The binder covers an exposed β-strand edge on a bacterial acyl-CoA thioesterase, along with an aromatic patch on a nearby helix, part of a neighboring strand and the surrounding loops.

Target sequence: MPYEFHTQRRIEFCDTDMAGVVHFSRFFIFMETAEHEFLRSLGTSVAAQLDGMQLGWPRLAVSCEYLSPAKFEDVLDIHLRVTRKGTKSLTYKFEISTGGRPVACGQVSAACCICHPAKGFQAIPIPSFIMDQIEEAPAAI

Starting design, a 78-residue minibinder: GSLLDDALYTKMTFNAEAYGPEKVQKLADEAERLKKFGEENGEEMTVTYEVKDGKATLTVLLKFDDPDLQEANAAFED

Structure prediction before any mutation:
């Protein structure tokens, strides 16, 4: 879908502290990989190019509300929705659950940039080959 | 990289009852370490930590001097 993506991730030992509870920092990795999978499902990539220049998506703002702990062996259901499609930025909302129990809710805002050889990252309008593949999620969904 | 390493604004909010006092205290310790890191290394970093109404909230804001990135970030507040 151009506005949402569903994926799953089993919690492994490397995701947890000594008590078997997922360390809070791992959720940002789960959200990041879900975003990569979303773009890949649309036939593009976070590492796409424009006129030979590397695109990048620096994360400007991230948040996560940790509603209940997840543990080793839990399977996380991760639902990504595009909540804002800006001229130079995208905002995603993530709903993460296990067996129907809410675990976390996150949000990520990322800017579209090119990696210019002389100037470094410069924010640009999202190129049409990406912009045309993505839509804001409808309220009814 | 990690979203925490690259983000200009990070907000983490924990349900204190669901996570318990030991996990909440670890978050407070992390907030203190981040404050000391910013002071010791000269980074422009604002760190706030609050426990209120059953939630523990850590906010980290890095100053960034690029107006295009600042503009893109503005809609992410609360």
């Amino acid at each position: 879908m151009p506005y949402e993506f569903h994926t799953q991730r089993r919690i492994e030992f490397c995701d947890t502290d000594m008590a078997g509870v997922v360390h809070f920092s791992r959720f940002f990795i789960f959200m990041e990989t879900a975003e990569h999978e979303f773009l890949r499902s649309l036939g593009t990539s976070v590492a796409a190019q424009l006129d030979g220049m590397q695109l990048g998506w620096p994360r400007l703002a991230v948040s996560c509300e940790y509603l209940s702990p997840a543990k080793f062996e839990d399977v996380l259901d991760i639902h990504l929705r595009v909540t804002r499609k800006g001229t130079k930025s995208l905002t995603y909302k993530f709903e993460i659950s296990t067996g129907g129990r809410p675990v976390a809710c996150g949000q990520v805002s990322a800017a579209c940039c090119i990696c210019h050889p002389a100037k470094g990252f410069q924010a640009i309008p999202i190129p049409s080959f990406i912009m045309d593949q993505i839509e804001e999620a409808p309220a009814a969904i | 990289g990690s979203l925490l390493d690259d983000a200009l604004y990070t907000k983490m909010t924990f349900n204190a009852e669901a996570y318990g006092p030991e996990k909440v205290q670890k978050l407070a310790d992390e907030a203190e370490r981040l404050k000391k890191f910013g002071e010791e290394n000269g980074e422009e970093m604002t760190v706030t930590y609050e426990v209120k109404d059953g939630k523990a909230t850590l906010t980290v804001l890095l100053k960034f001097d690029d107006p295009d990135l600042q503009e893109a970030n503005a809609a992410f507040e609360d």

The binder's first strand and the loop leading into it pair with the backbone of target Leu60, Val62, Cys64 and Tyr66. Binder Met12 and Phe14 rest on the aromatic patch around target Phe24, while binder Tyr19 meets the loop beyond the strand. From the binder's second helix, Phe76 reaches across the target's sheet.

All structures here are predicted, and each effect on binding is a computed judgment of the modelled interface, not a measurement. Each variant is made from the working design, the best one so far.

## Variant 1: Y19D+A75Y

The Y19D+A75Y variant is predicted to bind far less tightly than the starting design. Binder Tyr19 lies against target Tyr66, Ser68 and Pro69 and hydrogen bonds to the Ser68 backbone, whereas binder Ala75 only grazes target Arg84. The variant cannot be placed reliably on the target. Losing the Tyr19 ring is a plausible cause, though neither mutation is tested alone.

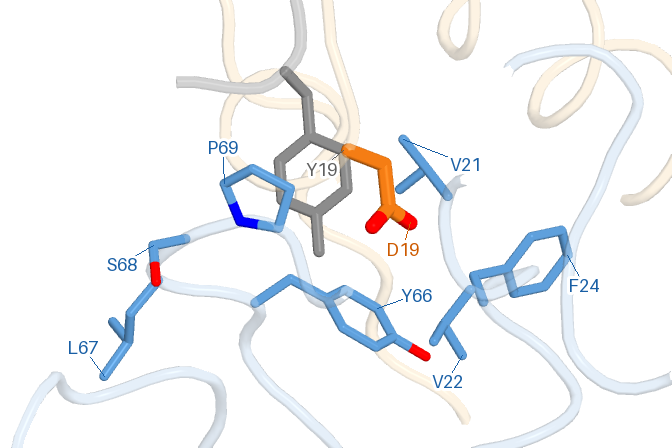
Y19D, with the old side chain gray, the new one orange, and target residues including Tyr66, Ser68 and Pro69 blue. Each close-up shows one of several predicted models, with close polar atoms joined by dashes; only those that persist from model to model count as bonds in the text.

## Variant 2: N15D+A18L

After N15D+A18L, predicted affinity is much lower. Binder Asn15 pairs with the backbone of target Tyr66 and touches Leu67, while binder Ala18 skims the adjoining target loop. New charge or bulk may fit poorly here, but no dependable complex emerges to show which.

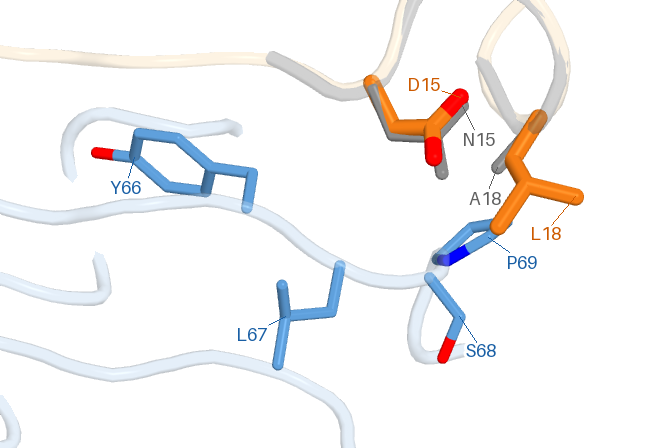
N15D+A18L beside target Tyr66, Leu67, Ser68 and Pro69.

## Variant 3: M12F+T13N

Applied to the working design, M12F+T13N is predicted to disfavor binding. Binder Phe12 keeps methionine's contacts with target Phe24, Phe28 and Tyr66, and binder Asn13 keeps the strand pairing, but binder Thr10 leaves target Val62. A rigid ring may settle among the aromatics less easily than flexible methionine, although the contacts do not single out either mutation.

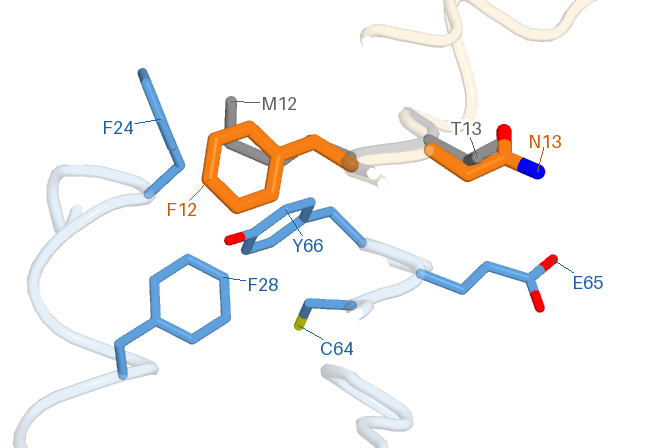
M12F+T13N with target Phe24, Phe28, Cys64, Glu65 and Tyr66.

## Variant 4: A7R+K11Y

In the A7R+K11Y variant, the modelled association is far weaker than in the working design. Binder Ala7 sits against target Val62, and binder Lys11 pairs with the backbone of target Val62 and Cys64. Bulkier side chains might disturb this seam, but the variant's placement is too uncertain to tell.

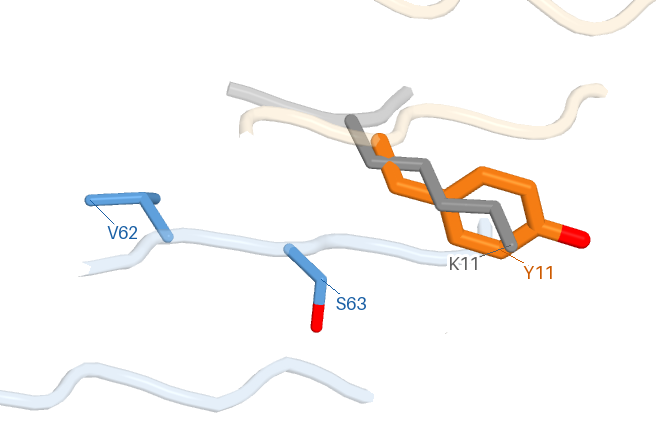
K11Y next to target Val62 and Ser63.

## Variant 5: K26Q

The change is K26Q, and the predicted hold on the target is neither tighter nor looser. Neither lysine nor glutamine at this position in the binder's first helix makes a lasting contact with the target. The starting design remains the working design.

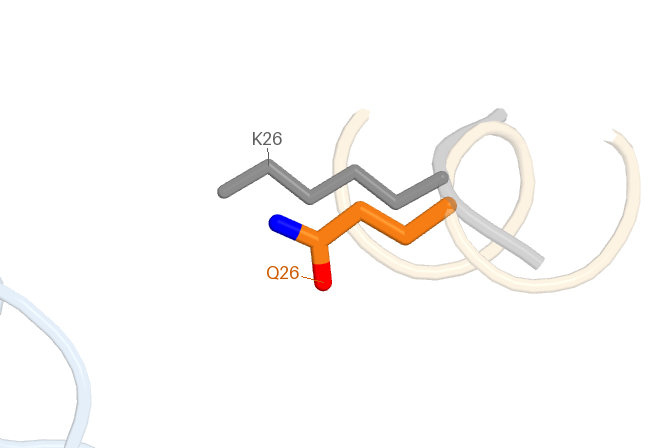
K26Q, with no target residue close enough to draw.

## Variant 6: D68A+N73V

Predicted affinity for D68A+N73V goes up. In the binder's second helix, Ala68 gives up aspartate's salt bridge to target Lys88 and its contact with Ala123. Binder Val73 settles against target Leu60, which asparagine only brushed. Nonpolar packing may be worth more here than the charge pair. Both mutations are carried forward.

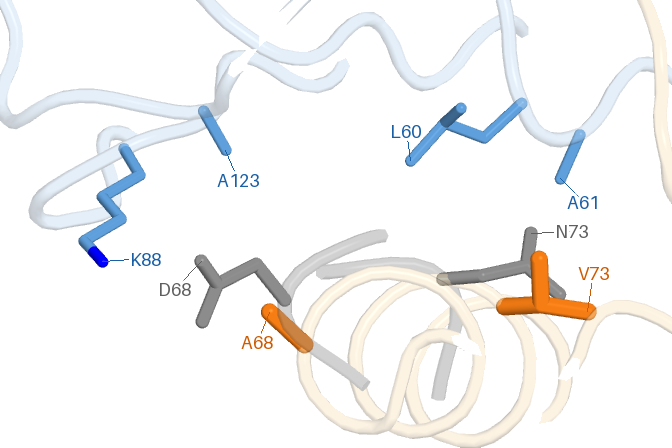
D68A+N73V with target Leu60, Ala61, Lys88 and Ala123.

## Variant 7: L3N+Y19W

The L3N+Y19W variant is expected to bind less tightly than the working design. Binder Asn3 loses leucine's contact with target Phe28. Binder Trp19 covers the same residues as tyrosine, but its hydrogen bond moves from the backbone of target Ser68 to that of Tyr66. Either difference could account for the decline.

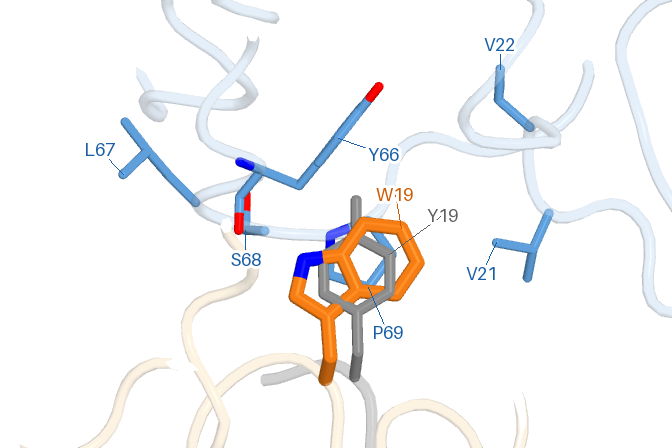
Y19W near target Val21, Tyr66, Ser68 and Pro69.

## Variant 8: T10L+L69W

After T10L+L69W, computed affinity is lower. Both larger side chains reach farther, binder Leu10 to target Phe28 and binder Trp69 to target Pro58. However, binder Leu8 loses its backbone hydrogen bond to target Leu60, and binder Phe76 leaves target Ala61. The added bulk seems to buy new contacts at the expense of the existing fit.

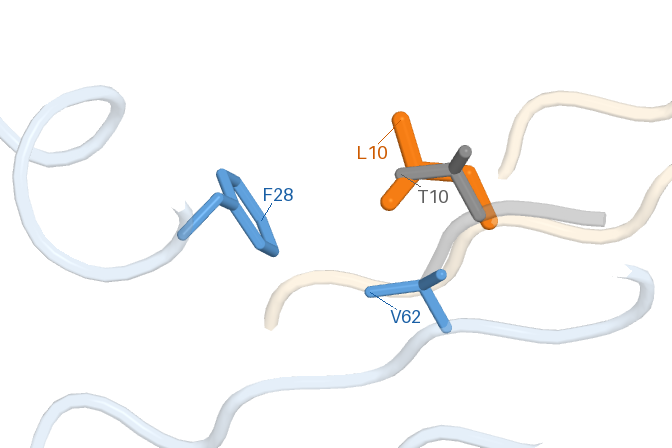
T10L with target Phe28 and Val62.

## Variant 9: K23H

Introduced into the working design, K23H is predicted to favor binding. Binder Lys23 forms a salt bridge with target Asp17; histidine hydrogen bonds to it instead and also rests on target Val21. Binder Glu30 gains contact with target Phe24. A mostly neutral side chain may better suit this partly nonpolar spot, and His23 joins the working design.

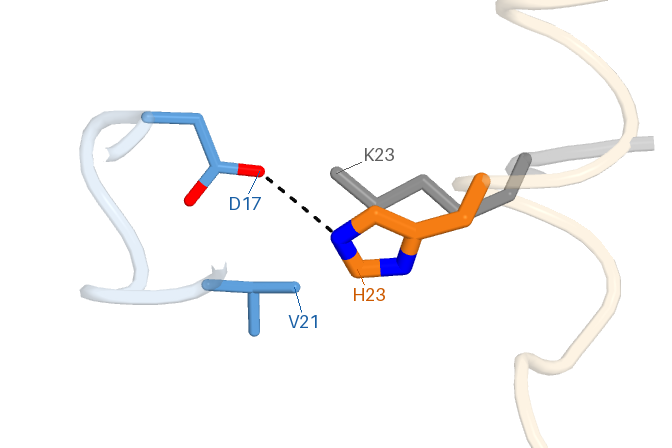
K23H beside target Asp17 and Val21.

## Variant 10: H23M

With H23M, the modelled interaction is about as strong as in the working design. Methionine trades histidine's contacts with target Asp17 and Val21 for one with Phe24, which binder Leu27 and Glu30 no longer touch. The hydrogen bond therefore looks replaceable by nonpolar packing. His23 stays in the binder.

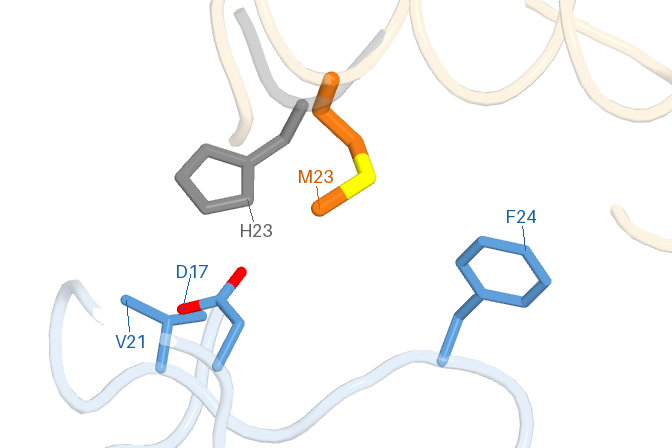
H23M among target Asp17, Val21 and Phe24.

## Variant 11: L8P

The mutation is L8P, and the predicted grip is much looser. Proline still touches target Leu60, but the backbone hydrogen bond to that residue disappears and the binder shifts. Proline has no amide hydrogen and restricts backbone shape, which probably makes it a poor lead-in to a paired strand.

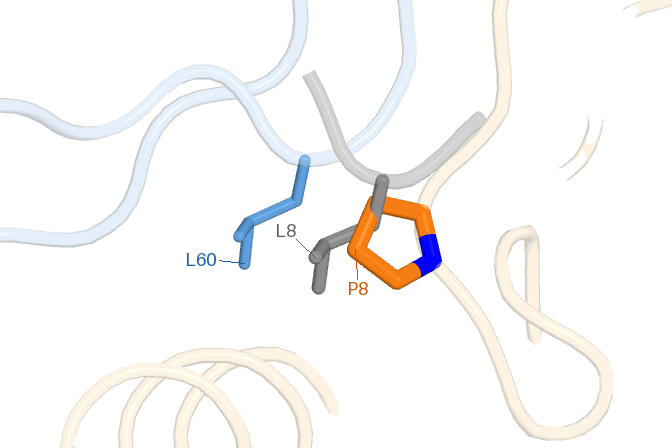
L8P next to target Leu60.

## Variant 12: L3E+K11Y

Predicted affinity for L3E+K11Y drops sharply. Binder Leu3 only grazes target Ile29 at this stage, and glutamate finds no stable partner. Binder Tyr11 keeps its backbone pairing and adds contact with target Ser63, but the binder moves, and its Leu8 and Tyr9 lose their backbone bonds to target Leu60. Variant 4 also contained K11Y, making it a suspect, though it is not isolated in either.

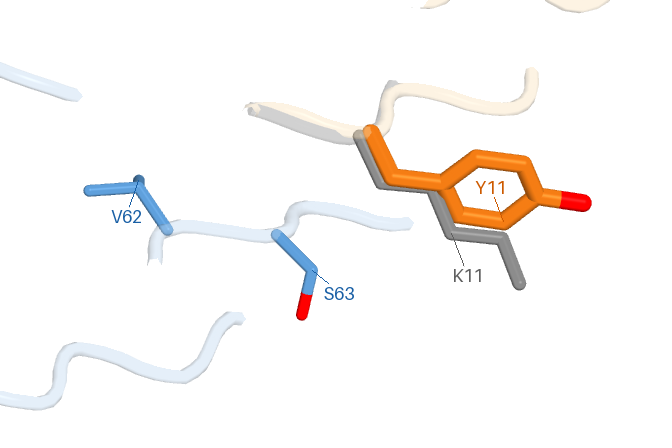
K11Y with target Val62 and Ser63.

## Variant 13: F14L+A75K

The F14L+A75K variant is predicted to bind more tightly than the working design. Binder Leu14 keeps phenylalanine's contacts with target Phe24 and Tyr66, and binder Tyr19 now reaches target Val21 and Phe24, perhaps because leucine leaves more room. Binder Lys75 gains a backbone hydrogen bond with target Arg84, where alanine had no consistent contact. Either mutation could be responsible, and both are kept.

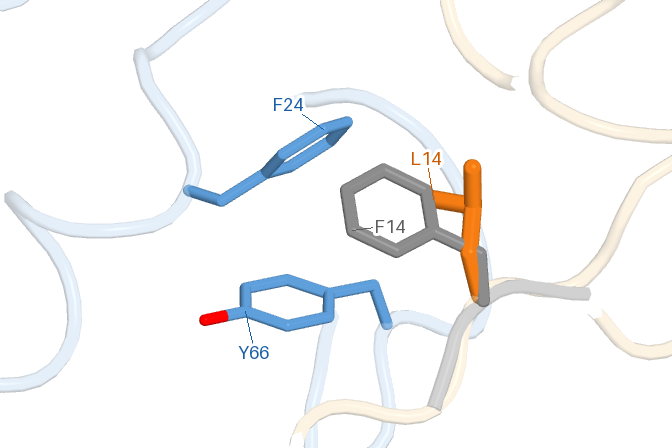
F14L beside target Phe24 and Tyr66.

## Variant 14: D6N+N15S

After D6N+N15S, expected affinity is about the same. Binder position 6 only brushes target Arg59, before and after. Binder Ser15 preserves asparagine's backbone pairing with target Tyr66 and its contact with Leu67, suggesting that another small polar residue can serve here. Neither mutation is adopted.

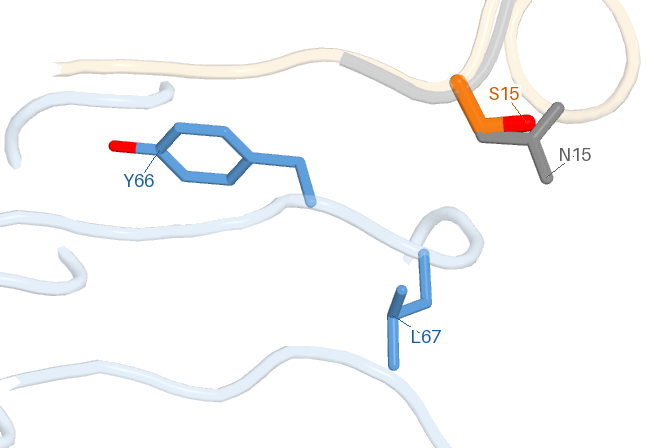
N15S near target Tyr66 and Leu67.

## Variant 15: T13Y+F76N

Applied to the working design, T13Y+F76N is computed to disfavor binding. Binder Tyr13 retains the strand pairing. Binder Phe76 spans target Ala61 to Ser63 and Gln107 to Ser109, and asparagine replaces that broad packing with hydrogen bonds to target Arg84 and Ser109. These may be poor compensation for the ring. The backbone bond from binder Leu8 also slips from target Leu60 to Arg59.

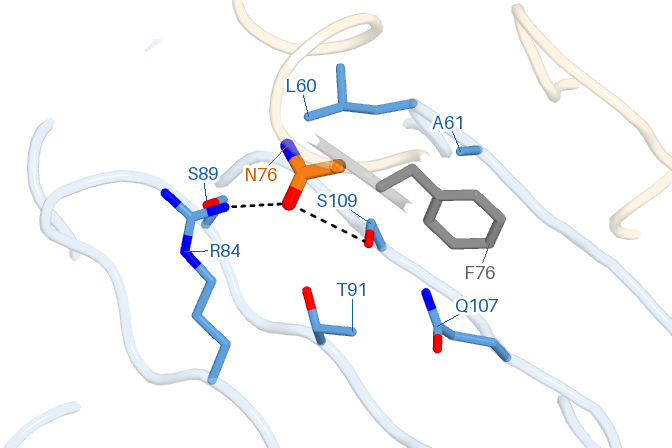
F76N with target residues including Ala61, Arg84, Gln107 and Ser109.

## Variant 16: T13N

With T13N alone, predicted binding is about as strong as in the working design, which keeps its threonine. Asparagine maintains the backbone bonds to target Cys64 and Tyr66 and the contact with Glu65. This points to M12F as the likelier problem in variant 3, although the surrounding design has since changed.

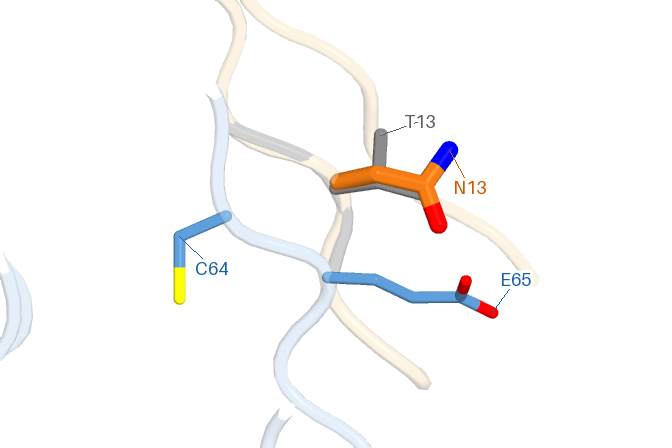
T13N beside target Cys64 and Glu65.

## Variant 17: N15V+F76L

The change is N15V+F76L, and the modelled hold is far looser. Binder Val15 keeps its backbone pairing but loses contact with target Leu67. The binder shifts, and its Leu76 lies against target Leu60, Ala111 and Ala123, away from phenylalanine's site. That site may need a flat ring as well as nonpolar character, though N15V could share the blame.

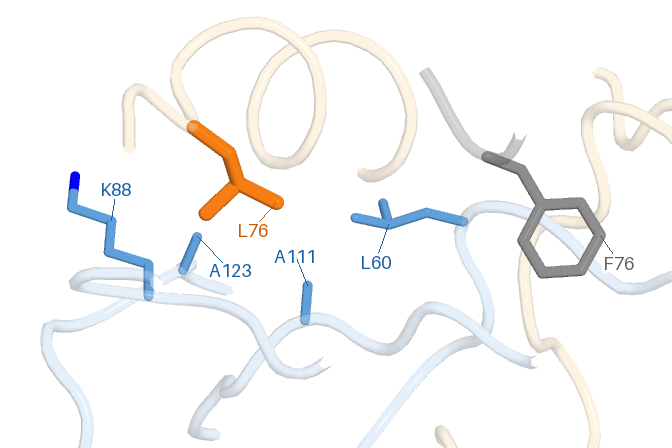
F76L, with the old binder laid onto the new pose, near target Leu60, Lys88, Ala111 and Ala123.

## Variant 18: D78R

Predicted affinity for D78R stays about the same. The binder's terminal aspartate only skims target Arg84, and arginine makes no persistent contact, so charge seems to matter little here. The mutation is not kept.

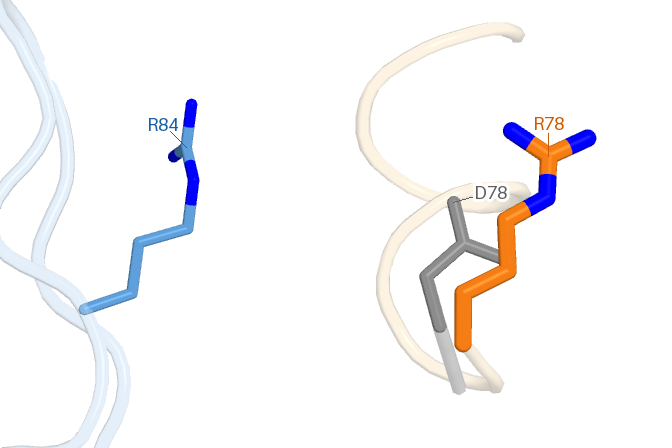
D78R near target Arg84.

## Variant 19: K26E

The K26E variant is predicted to bind about as tightly as the working design. Binder Lys26 by now forms a salt bridge with target Asp17, and glutamate puts a like charge there instead. Binder Leu3 also loses contact with target Phe28. The contacts do not explain the tolerance, though water may screen the charges. The binder keeps Lys26.

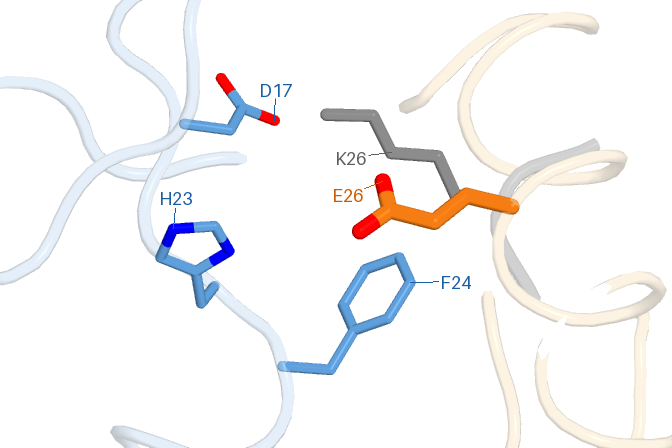
K26E with target Asp17, His23 and Phe24.

## What this target wants

The best design overall is variant 13, which carries F14L+K23H+D68A+N73V+A75K. It is predicted to bind far better than the starting design, and its interface is modelled with confidence.

Final sequence: GSLLDDALYTKMTLNAEAYGPEHVQKLADEAERLKKFGEENGEEMTVTYEVKDGKATLTVLLKFDDPALQEAVAKFED

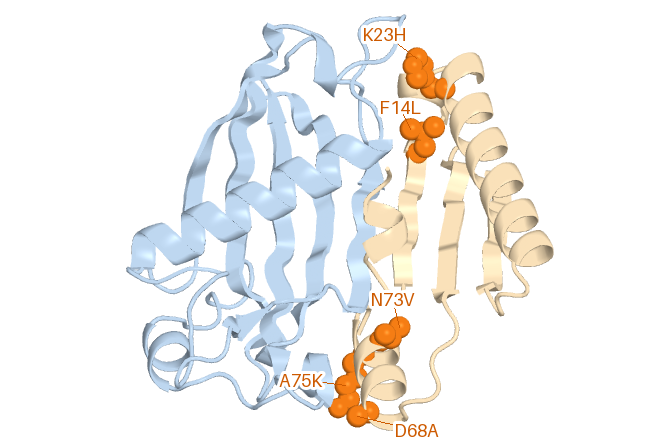
The whole final complex, with the target pale blue, the binder pale orange and side chains that differ from the start as orange spheres.

The predictions favor unbroken backbone pairing between binder residues 8 to 15 and the target edge from Leu60 to Tyr66. Small polar side chains suit binder positions 13 and 15. Proline at 8 is best avoided, and variants that add bulk at 7, 10 or 11 fare poorly, although each has a second mutation.

Around that strand, the models favor well-fitted nonpolar packing. Flexible Met12 and Leu14 on the binder suit the patch formed by target Phe24, Phe28 and Tyr66. Binder Tyr19 offers both a ring and a hydrogen bond to the loop at target Ser68, and binder Phe76 spreads a ring over the target's sheet. Every variant replacing either ring is predicted to bind more weakly, always with another mutation alongside.

At the rim, histidine or methionine is preferred to lysine at binder position 23. Binder Ala68 with Val73 is favored as a pair, as is Lys75 with Leu14, while the salt bridges tested appear dispensable. Above all, the predictions favor keeping the strand paired and both rings seated, and avoiding extra bulk that gains contacts by disturbing them.